Scientist: A proline sits in a loop among the strands of this site on the DUF3467 domain-containing protein from Streptosporangiales.

The target sequence is: MTDQPPEHRVEITVPPEHEVGTFAGFASVWRTQDSLVLDFATEVRPPEIMDDAETGEQYVHVPARVVARVRFPPGQVWELMKALEHNLSAYERDHAGRRRDA

The starting nanobody is: EVQLVESGGGLVQPGGSLTLSCAASGSTSNIFLMAWYRQAPGKKRELVAGILRNGSSVYMDSVKGRFTISRDNAKNSVYLQMNSLRAEDTAVYYCAARGLFDETKTYWGQGTLVTVSS

The two are predicted to dock like this:
């Protein structure tokens, strides 16, 4: 018999109250000493023109709110990036085909 | 890298109308905000109107009700419809585009002159 580690299976479920999901218009990524933090956010009020107090230059202020904050271990970041790239590429291919059919 | 090209400027009488256009090309997927600024000779550049990717817009007080900003995300273009023009609207108008985060560079067009003269 080999000294193989025990096999296991990961079952991922979605709680019923989360099945619809939450809309986020964009994501902001920053880090602490020990983790990456992913802030999924969306706009919540109309934009405003404001003045920079120091320079006097005008800018557009965009009020937004975090709708989900996820702390993510740095060691898993590369895998997440690869998964995002692969799935976005597939999504864009699928939608190019749909436009042709429609 | 984003390149912006404005068009539509010219000479117009007070009370008249003009439509400015700005087309973006290059790496445009990151553009979140598109805006029009203007600068008259000897004056500080001011933000005239801005529009977000989702279509939400903002205007400086003196142009509200007279100017309308709109955006065509498929064409990466922004438009400024200027109605009821006044002499004080005379300026060089600049298109600007910016990504979502503070570290994102603002891209500027070369400007298009609008002259409102009797």

Numbering runs sequentially along each chain, without an antibody scheme. How do the two meet?

Colleague: Every structure and binding outcome here is computed rather than measured. That proline, target Pro47, meets binder Leu52, Ser56 and Val58 in CDR2. Binder Leu33, Leu47 and Val58 cover target Val60, while binder Phe32 and Leu52 cover target Val62. CDR3 reaches target Phe26 and Ser28, and the framework makes polar contacts with target Glu57 and Gln58.

Scientist: What does p.Val58Tyr do in CDR2?

Colleague: It is predicted to diminish binding sharply. The valine fits against target Pro47, Glu48, Ile49 and Val60, whereas the tyrosine candidate cannot be placed reliably. The ring probably needs more room than this spot offers.

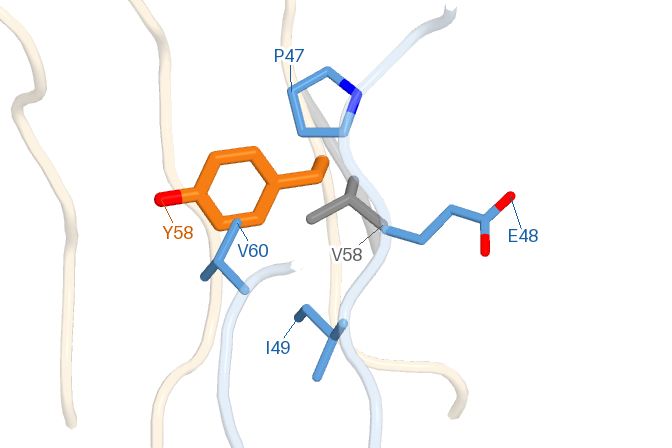
The p.Val58Tyr mutation is shown with target Pro47, Glu48, Ile49 and Val60, with the old side chain gray, the new one orange and target residues blue. Only one of the repeated predictions is pictured each time, with dashes for its possible hydrogen bonds; the text follows the consensus of the predictions, so the two can differ.

Scientist: And p.Leu52Lys + p.Ser57Phe, in the same loop?

Colleague: The calculation strongly disfavors the pair. Binder Leu52 rests against target Pro47 and Val62, and binder Ser57 only grazes that proline. No dependable complex emerges afterward. Putting a charge on a hydrophobic patch may be costly, but either mutation could be responsible.

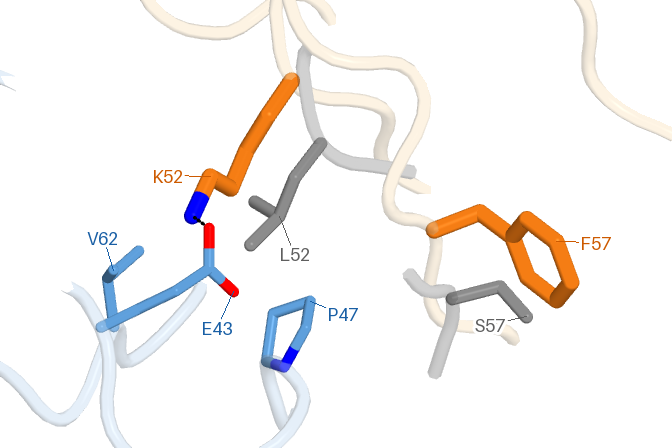
Target Glu43, Pro47 and Val62 appear with p.Leu52Lys + p.Ser57Phe.

Scientist: How about p.Leu33Ile + p.Phe101Ser, in CDR1 and CDR3?

Colleague: Predicted binding is essentially unchanged, so the starting design remains the current lead. Isoleucine meets target Val60 as leucine does, while serine gives up the phenylalanine's contact with target Ser28. That ring may contribute little, unless the two effects cancel.

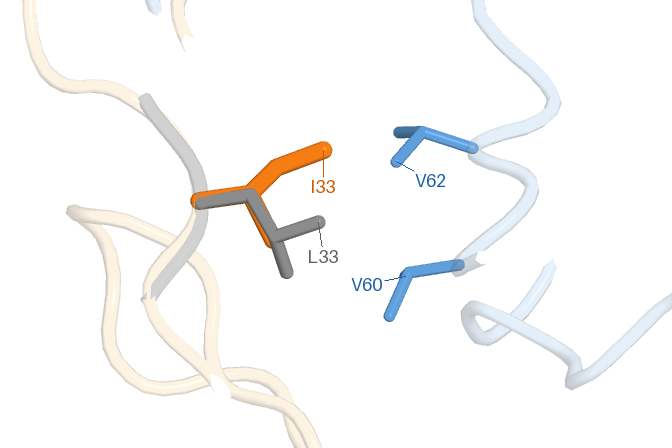
The p.Leu33Ile mutation is drawn near target Val60 and Val62, with the old binder laid onto the new pose.

Scientist: What comes of p.Phe32Tyr + p.Leu52Tyr, in CDR1 and CDR2?

Colleague: This candidate is heavily disfavored by the calculation. Both original side chains lean on target Val62, and with the tyrosines the binder's placement becomes uncertain. Added bulk or polarity may disturb that patch, though the pair cannot tell us where.

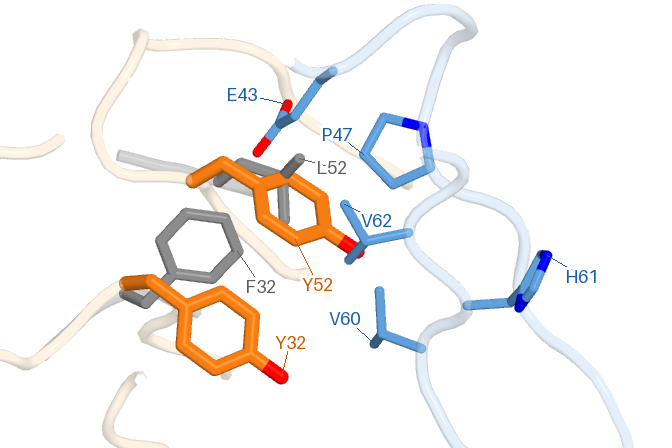
Target Glu43, Pro47, Val60, His61 and Val62 accompany p.Phe32Tyr + p.Leu52Tyr.

Scientist: What about p.Phe32Lys alone?

Colleague: It is predicted to diminish binding. The ring's contact with target Val62 disappears, and lysine finds no lasting partner. Binder Phe101 also shifts from target Ser28 to Ala27. A flexible, charged chain seems a poor substitute for an aromatic surface here.

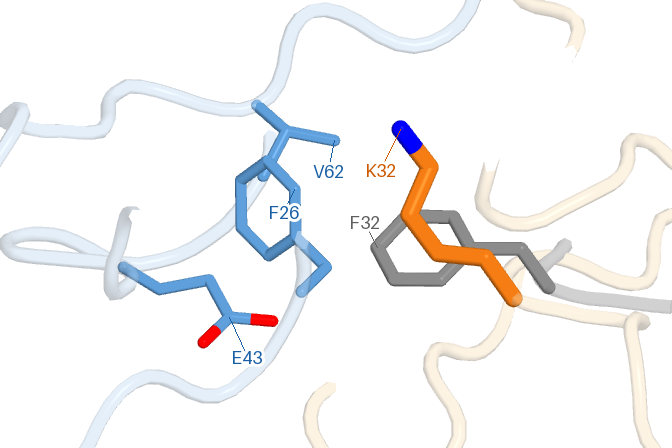
The p.Phe32Lys mutation is shown with target Phe26, Glu43 and Val62.

Scientist: How does p.Phe32Tyr + p.Asn54Ser fare?

Colleague: The calculation favors it, and it becomes the current lead. Binder Tyr32 trades contact with target Val62 for a hydrogen bond to target Glu43. In CDR2, Ser54 also bonds to that glutamate, which asparagine only brushes. Binder Ser56 gains a hydrogen bond to it too, and binder Leu52 settles against it, although framework Arg45 loses its salt bridge to target Glu57. Hydroxyl donors suit a carboxylate, which plausibly explains the gain, but neither mutation can take sole credit.

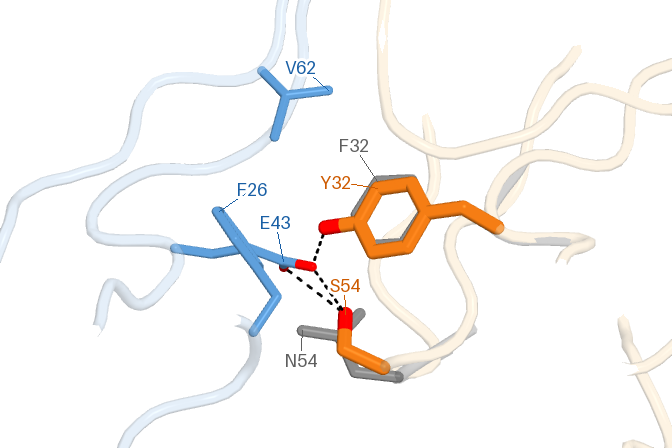
Target Phe26, Glu43 and Val62 are drawn around p.Phe32Tyr + p.Asn54Ser.

Scientist: On that lead, what does p.Leu33Phe + p.Leu52Thr + p.Ser56Leu do?

Colleague: Binding is predicted to diminish. Binder Phe33 still meets target Val60. Binder Thr52 hydrogen-bonds to target Glu43 but lets go of Pro47 and Val62, while binder Leu56 loses the serine's hydrogen bond and lies against target Glu43, Pro46 and Pro47. Framework Leu47 also loses its packing with target Gln58, Tyr59 and Val60. The new contacts apparently fail to repay those losses.

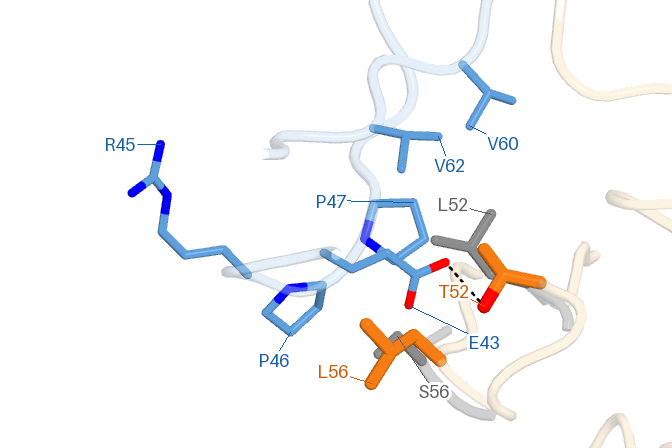
The p.Leu52Thr + p.Ser56Leu mutations appear with target Glu43, Arg45, Pro46, Pro47, Val60 and Val62.

Scientist: And p.Leu52Lys + p.Ser57Arg?

Colleague: It is disfavored by a wide margin in the calculation. Binder Leu52 spans target Glu43, Pro47 and Val62 in the current lead, with binder Ser57 at the fringe, and the candidate has no trustworthy bound arrangement. A nearby glutamate is seemingly not enough to make these positive charges useful.

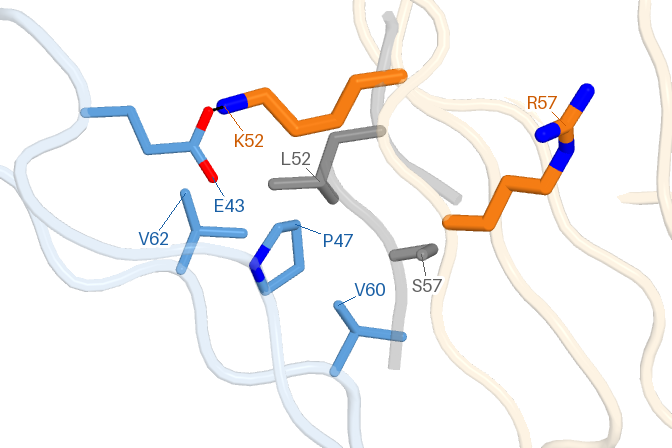
Target Glu43, Pro47, Val60 and Val62 frame p.Leu52Lys + p.Ser57Arg.

Scientist: What happens with p.Ser54Pro + p.Leu100Tyr, in CDR2 and CDR3?

Colleague: Together they are predicted to diminish binding greatly. Proline has no hydrogen-bond donor and keeps only a glancing contact with target Glu43. Binder Tyr100 meets target Phe26 as leucine does, and binder Tyr32 gains contact with that ring. The lost hydrogen bond or a constrained loop could explain the drop, but the larger residue at 100 may contribute.

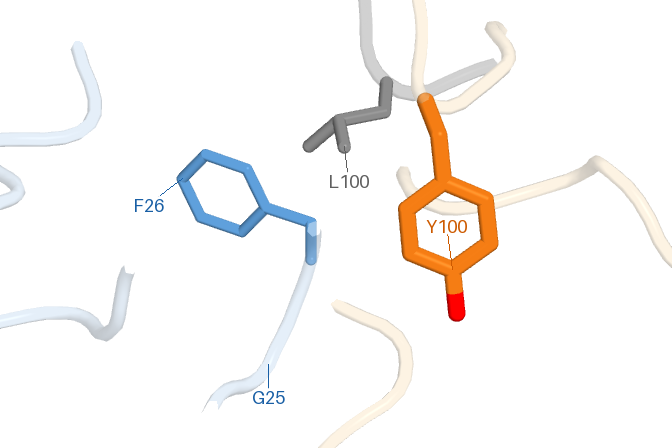
The p.Leu100Tyr mutation is drawn beside target Gly25 and Phe26.

Scientist: What about p.Leu52Asn by itself?

Colleague: The calculation strongly disfavors it. Leucine's fit against target Glu43, Pro47 and Val62 gives way to a complex that cannot be modelled with confidence. Asparagine is similar in size but polar, so this single mutation suggests that the position needs hydrophobic surface.

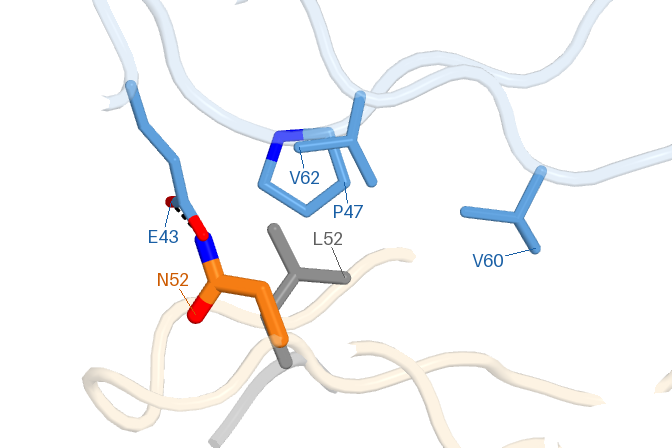
Target Glu43, Pro47, Val60 and Val62 are shown with p.Leu52Asn.

Scientist: And p.Leu33Val by itself?

Colleague: It is predicted to boost binding and joins the current lead. Valine keeps the contact with target Val60, and the gains come elsewhere. Binder Tyr32 meets target Phe26, binder Arg45 regains its salt bridge to target Glu57, and Arg98 in CDR3 hydrogen-bonds to the backbone of target Val60. The shorter side chain may let its neighbors settle closer, as isoleucine and phenylalanine presumably do not.

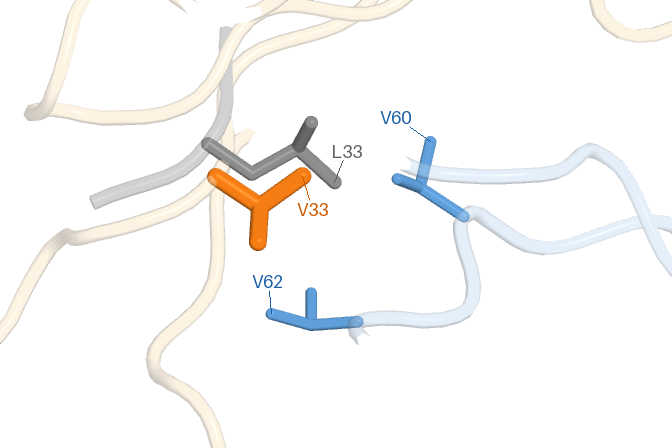
The p.Leu33Val mutation appears next to target Val60 and Val62.

Scientist: How does p.Ser57Leu + p.Val58Trp + p.Leu100Met compare?

Colleague: Predicted binding falls steeply. In the current lead, binder Ser57 skims target Pro47, binder Val58 fills its spot by target Ile49, and binder Leu100 touches target Phe26 and Val62. The candidate yields no reliable placement. Crowding by tryptophan would echo the tyrosine result at 58, though the mutations are not separated.

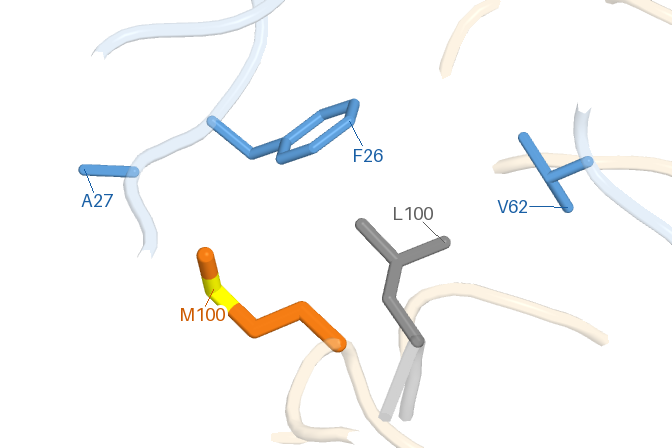
The p.Leu100Met mutation is shown with target Phe26, Ala27 and Val62, with the candidate laid onto the earlier design's pose.

Scientist: What does p.Thr28Arg + p.Phe101Ser do, in CDR1 and CDR3?

Colleague: The calculation is about neutral, and the current lead stays. Binder Arg28 forms a salt bridge with target Glu92, where threonine has no stable contact. However, serine gives up the ring's contacts with target Phe26 and Ser28, and binder Val58 slips off target Val60. Gains and losses may balance.

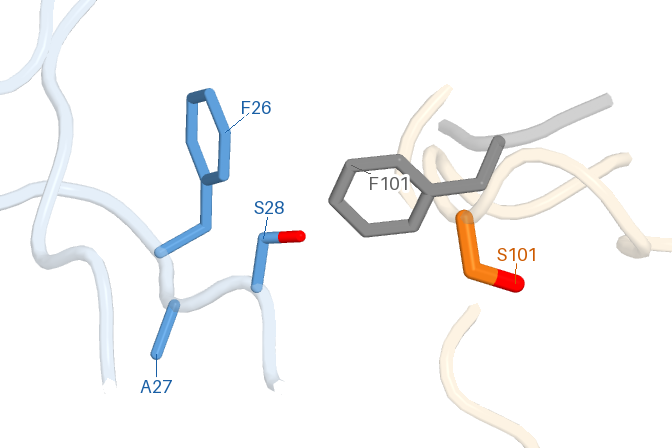
Target Phe26, Ala27 and Ser28 are drawn with p.Phe101Ser.

Scientist: And p.Leu52Val + p.Ser57Gly?

Colleague: That pair is disfavored by the calculation. Binder Val52 keeps target Pro47 and Val62 but no longer reaches Glu43, and binder Ser56 loses its hydrogen bond to that glutamate. Glycine, like serine, hardly reaches the proline. Binder Asp102 gains contacts with target Tyr59 and His61, including a hydrogen bond to the histidine. Even so, valine may be too short, or glycine may loosen the loop.

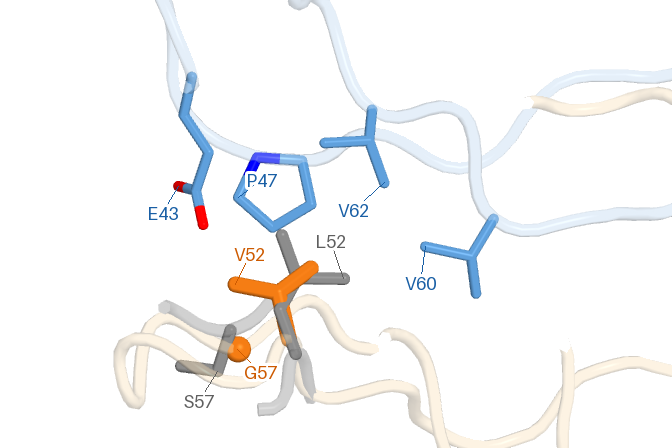
The p.Leu52Val + p.Ser57Gly mutations appear with target Glu43, Pro47, Val60 and Val62.

Scientist: What about p.Thr28Arg + p.Met34Leu + p.Phe101Ser?

Colleague: This combination is predicted to boost binding, and all three are carried forward. Binder Arg28 now forms salt bridges with target Glu85 and Glu92 and a hydrogen bond with Ser89, a good match for an acidic helix face. The contacts of binder Phe101 are lost again, as is that of binder Val58 with target Val60. Only p.Met34Leu distinguishes this from the neutral pair, so it makes the difference in this setting. Neither residue at that CDR1 position holds a target contact, so the effect is presumably indirect, perhaps through loop shape.

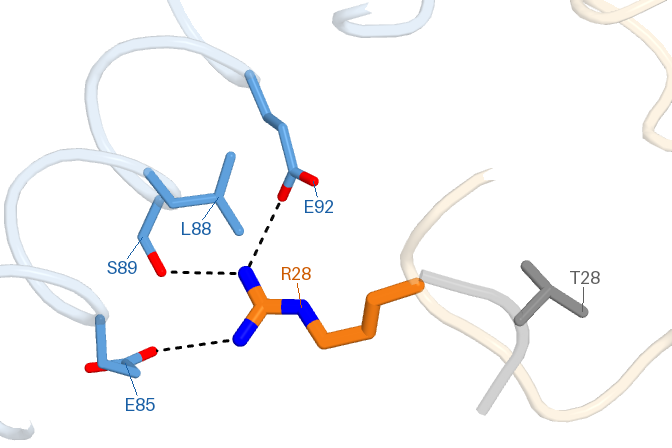
The p.Thr28Arg mutation is drawn with target Glu85, Leu88, Ser89 and Glu92, with the old binder laid onto the new pose.

Scientist: How does p.Ser29Gly + p.Ser57Glu fare, in CDR1 and CDR2?

Colleague: It is favored by the calculation and becomes the current lead. Binder position 29 has no persistent target contact before or after, and binder Glu57 only skirts target Pro47, as serine does. Binder Val58 regains target Val60, but the mutated residues' own contacts do not explain the gain.

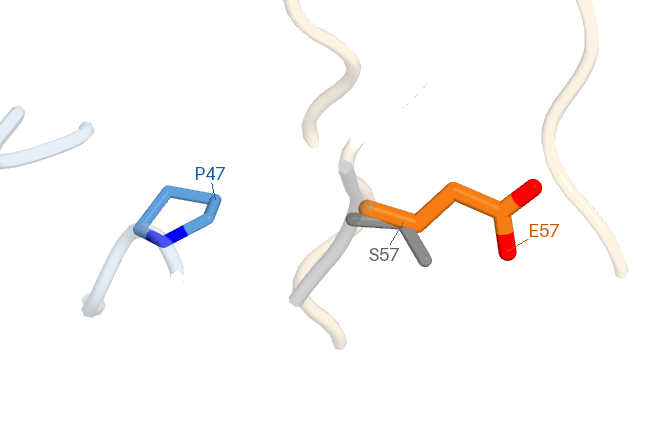
The p.Ser57Glu mutation is shown beside target Pro47.

Scientist: Which design comes out best overall?

Colleague: That last candidate, which the calculation favors far above the start, with a confidently predicted interface. It carries p.Thr28Arg + p.Ser29Gly + p.Phe32Tyr + p.Leu33Val + p.Met34Leu + p.Asn54Ser + p.Ser57Glu + p.Phe101Ser.

Its sequence is: EVQLVESGGGLVQPGGSLTLSCAASGSRGNIYVLAWYRQAPGKKRELVAGILRSGSEVYMDSVKGRFTISRDNAKNSVYLQMNSLRAEDTAVYYCAARGLSDETKTYWGQGTLVTVSS

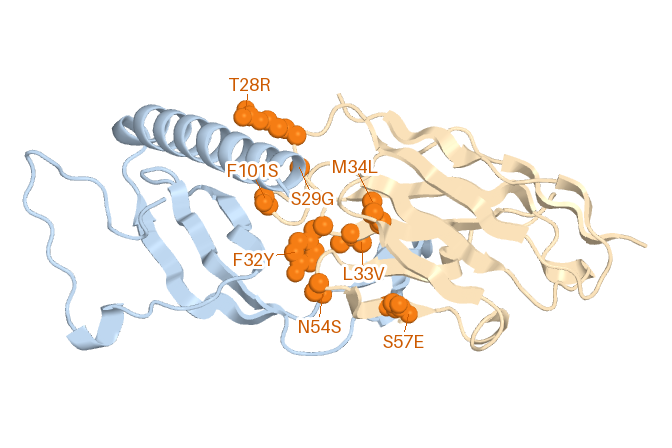
The whole final complex shows the target in pale blue and the binder in pale orange, with side chains that differ from the start as orange spheres.

Scientist: So what does this target want from a binder?

Colleague: The predictions favor modestly sized hydrophobic side chains over target Phe26, Pro47, Ile49, Val60 and Val62, supplied by binder Val33, Leu47, Leu52, Val58 and Leu100. Around that center, they favor hydroxyls at binder 32 and 54 facing target Glu43, and binder Arg28 facing the acidic helix, in company with Leu34 and Ser101.

The target's strand backbones offer partners too. In the final model, binder Tyr37 and Leu47 hydrogen-bond to target Gln58, binder Arg98 to target Val60, and binder Ser101, uninvolved when first introduced, to target Ala27 and Val29. Binder Arg45 adds its salt bridge with target Glu57.

The predictions argue against large aromatics at binder 58, lysine at 32, and combinations that remove the hydroxyl at 54 or 56. They also favor keeping binder Leu52, since every candidate that replaces it is predicted to bind less well.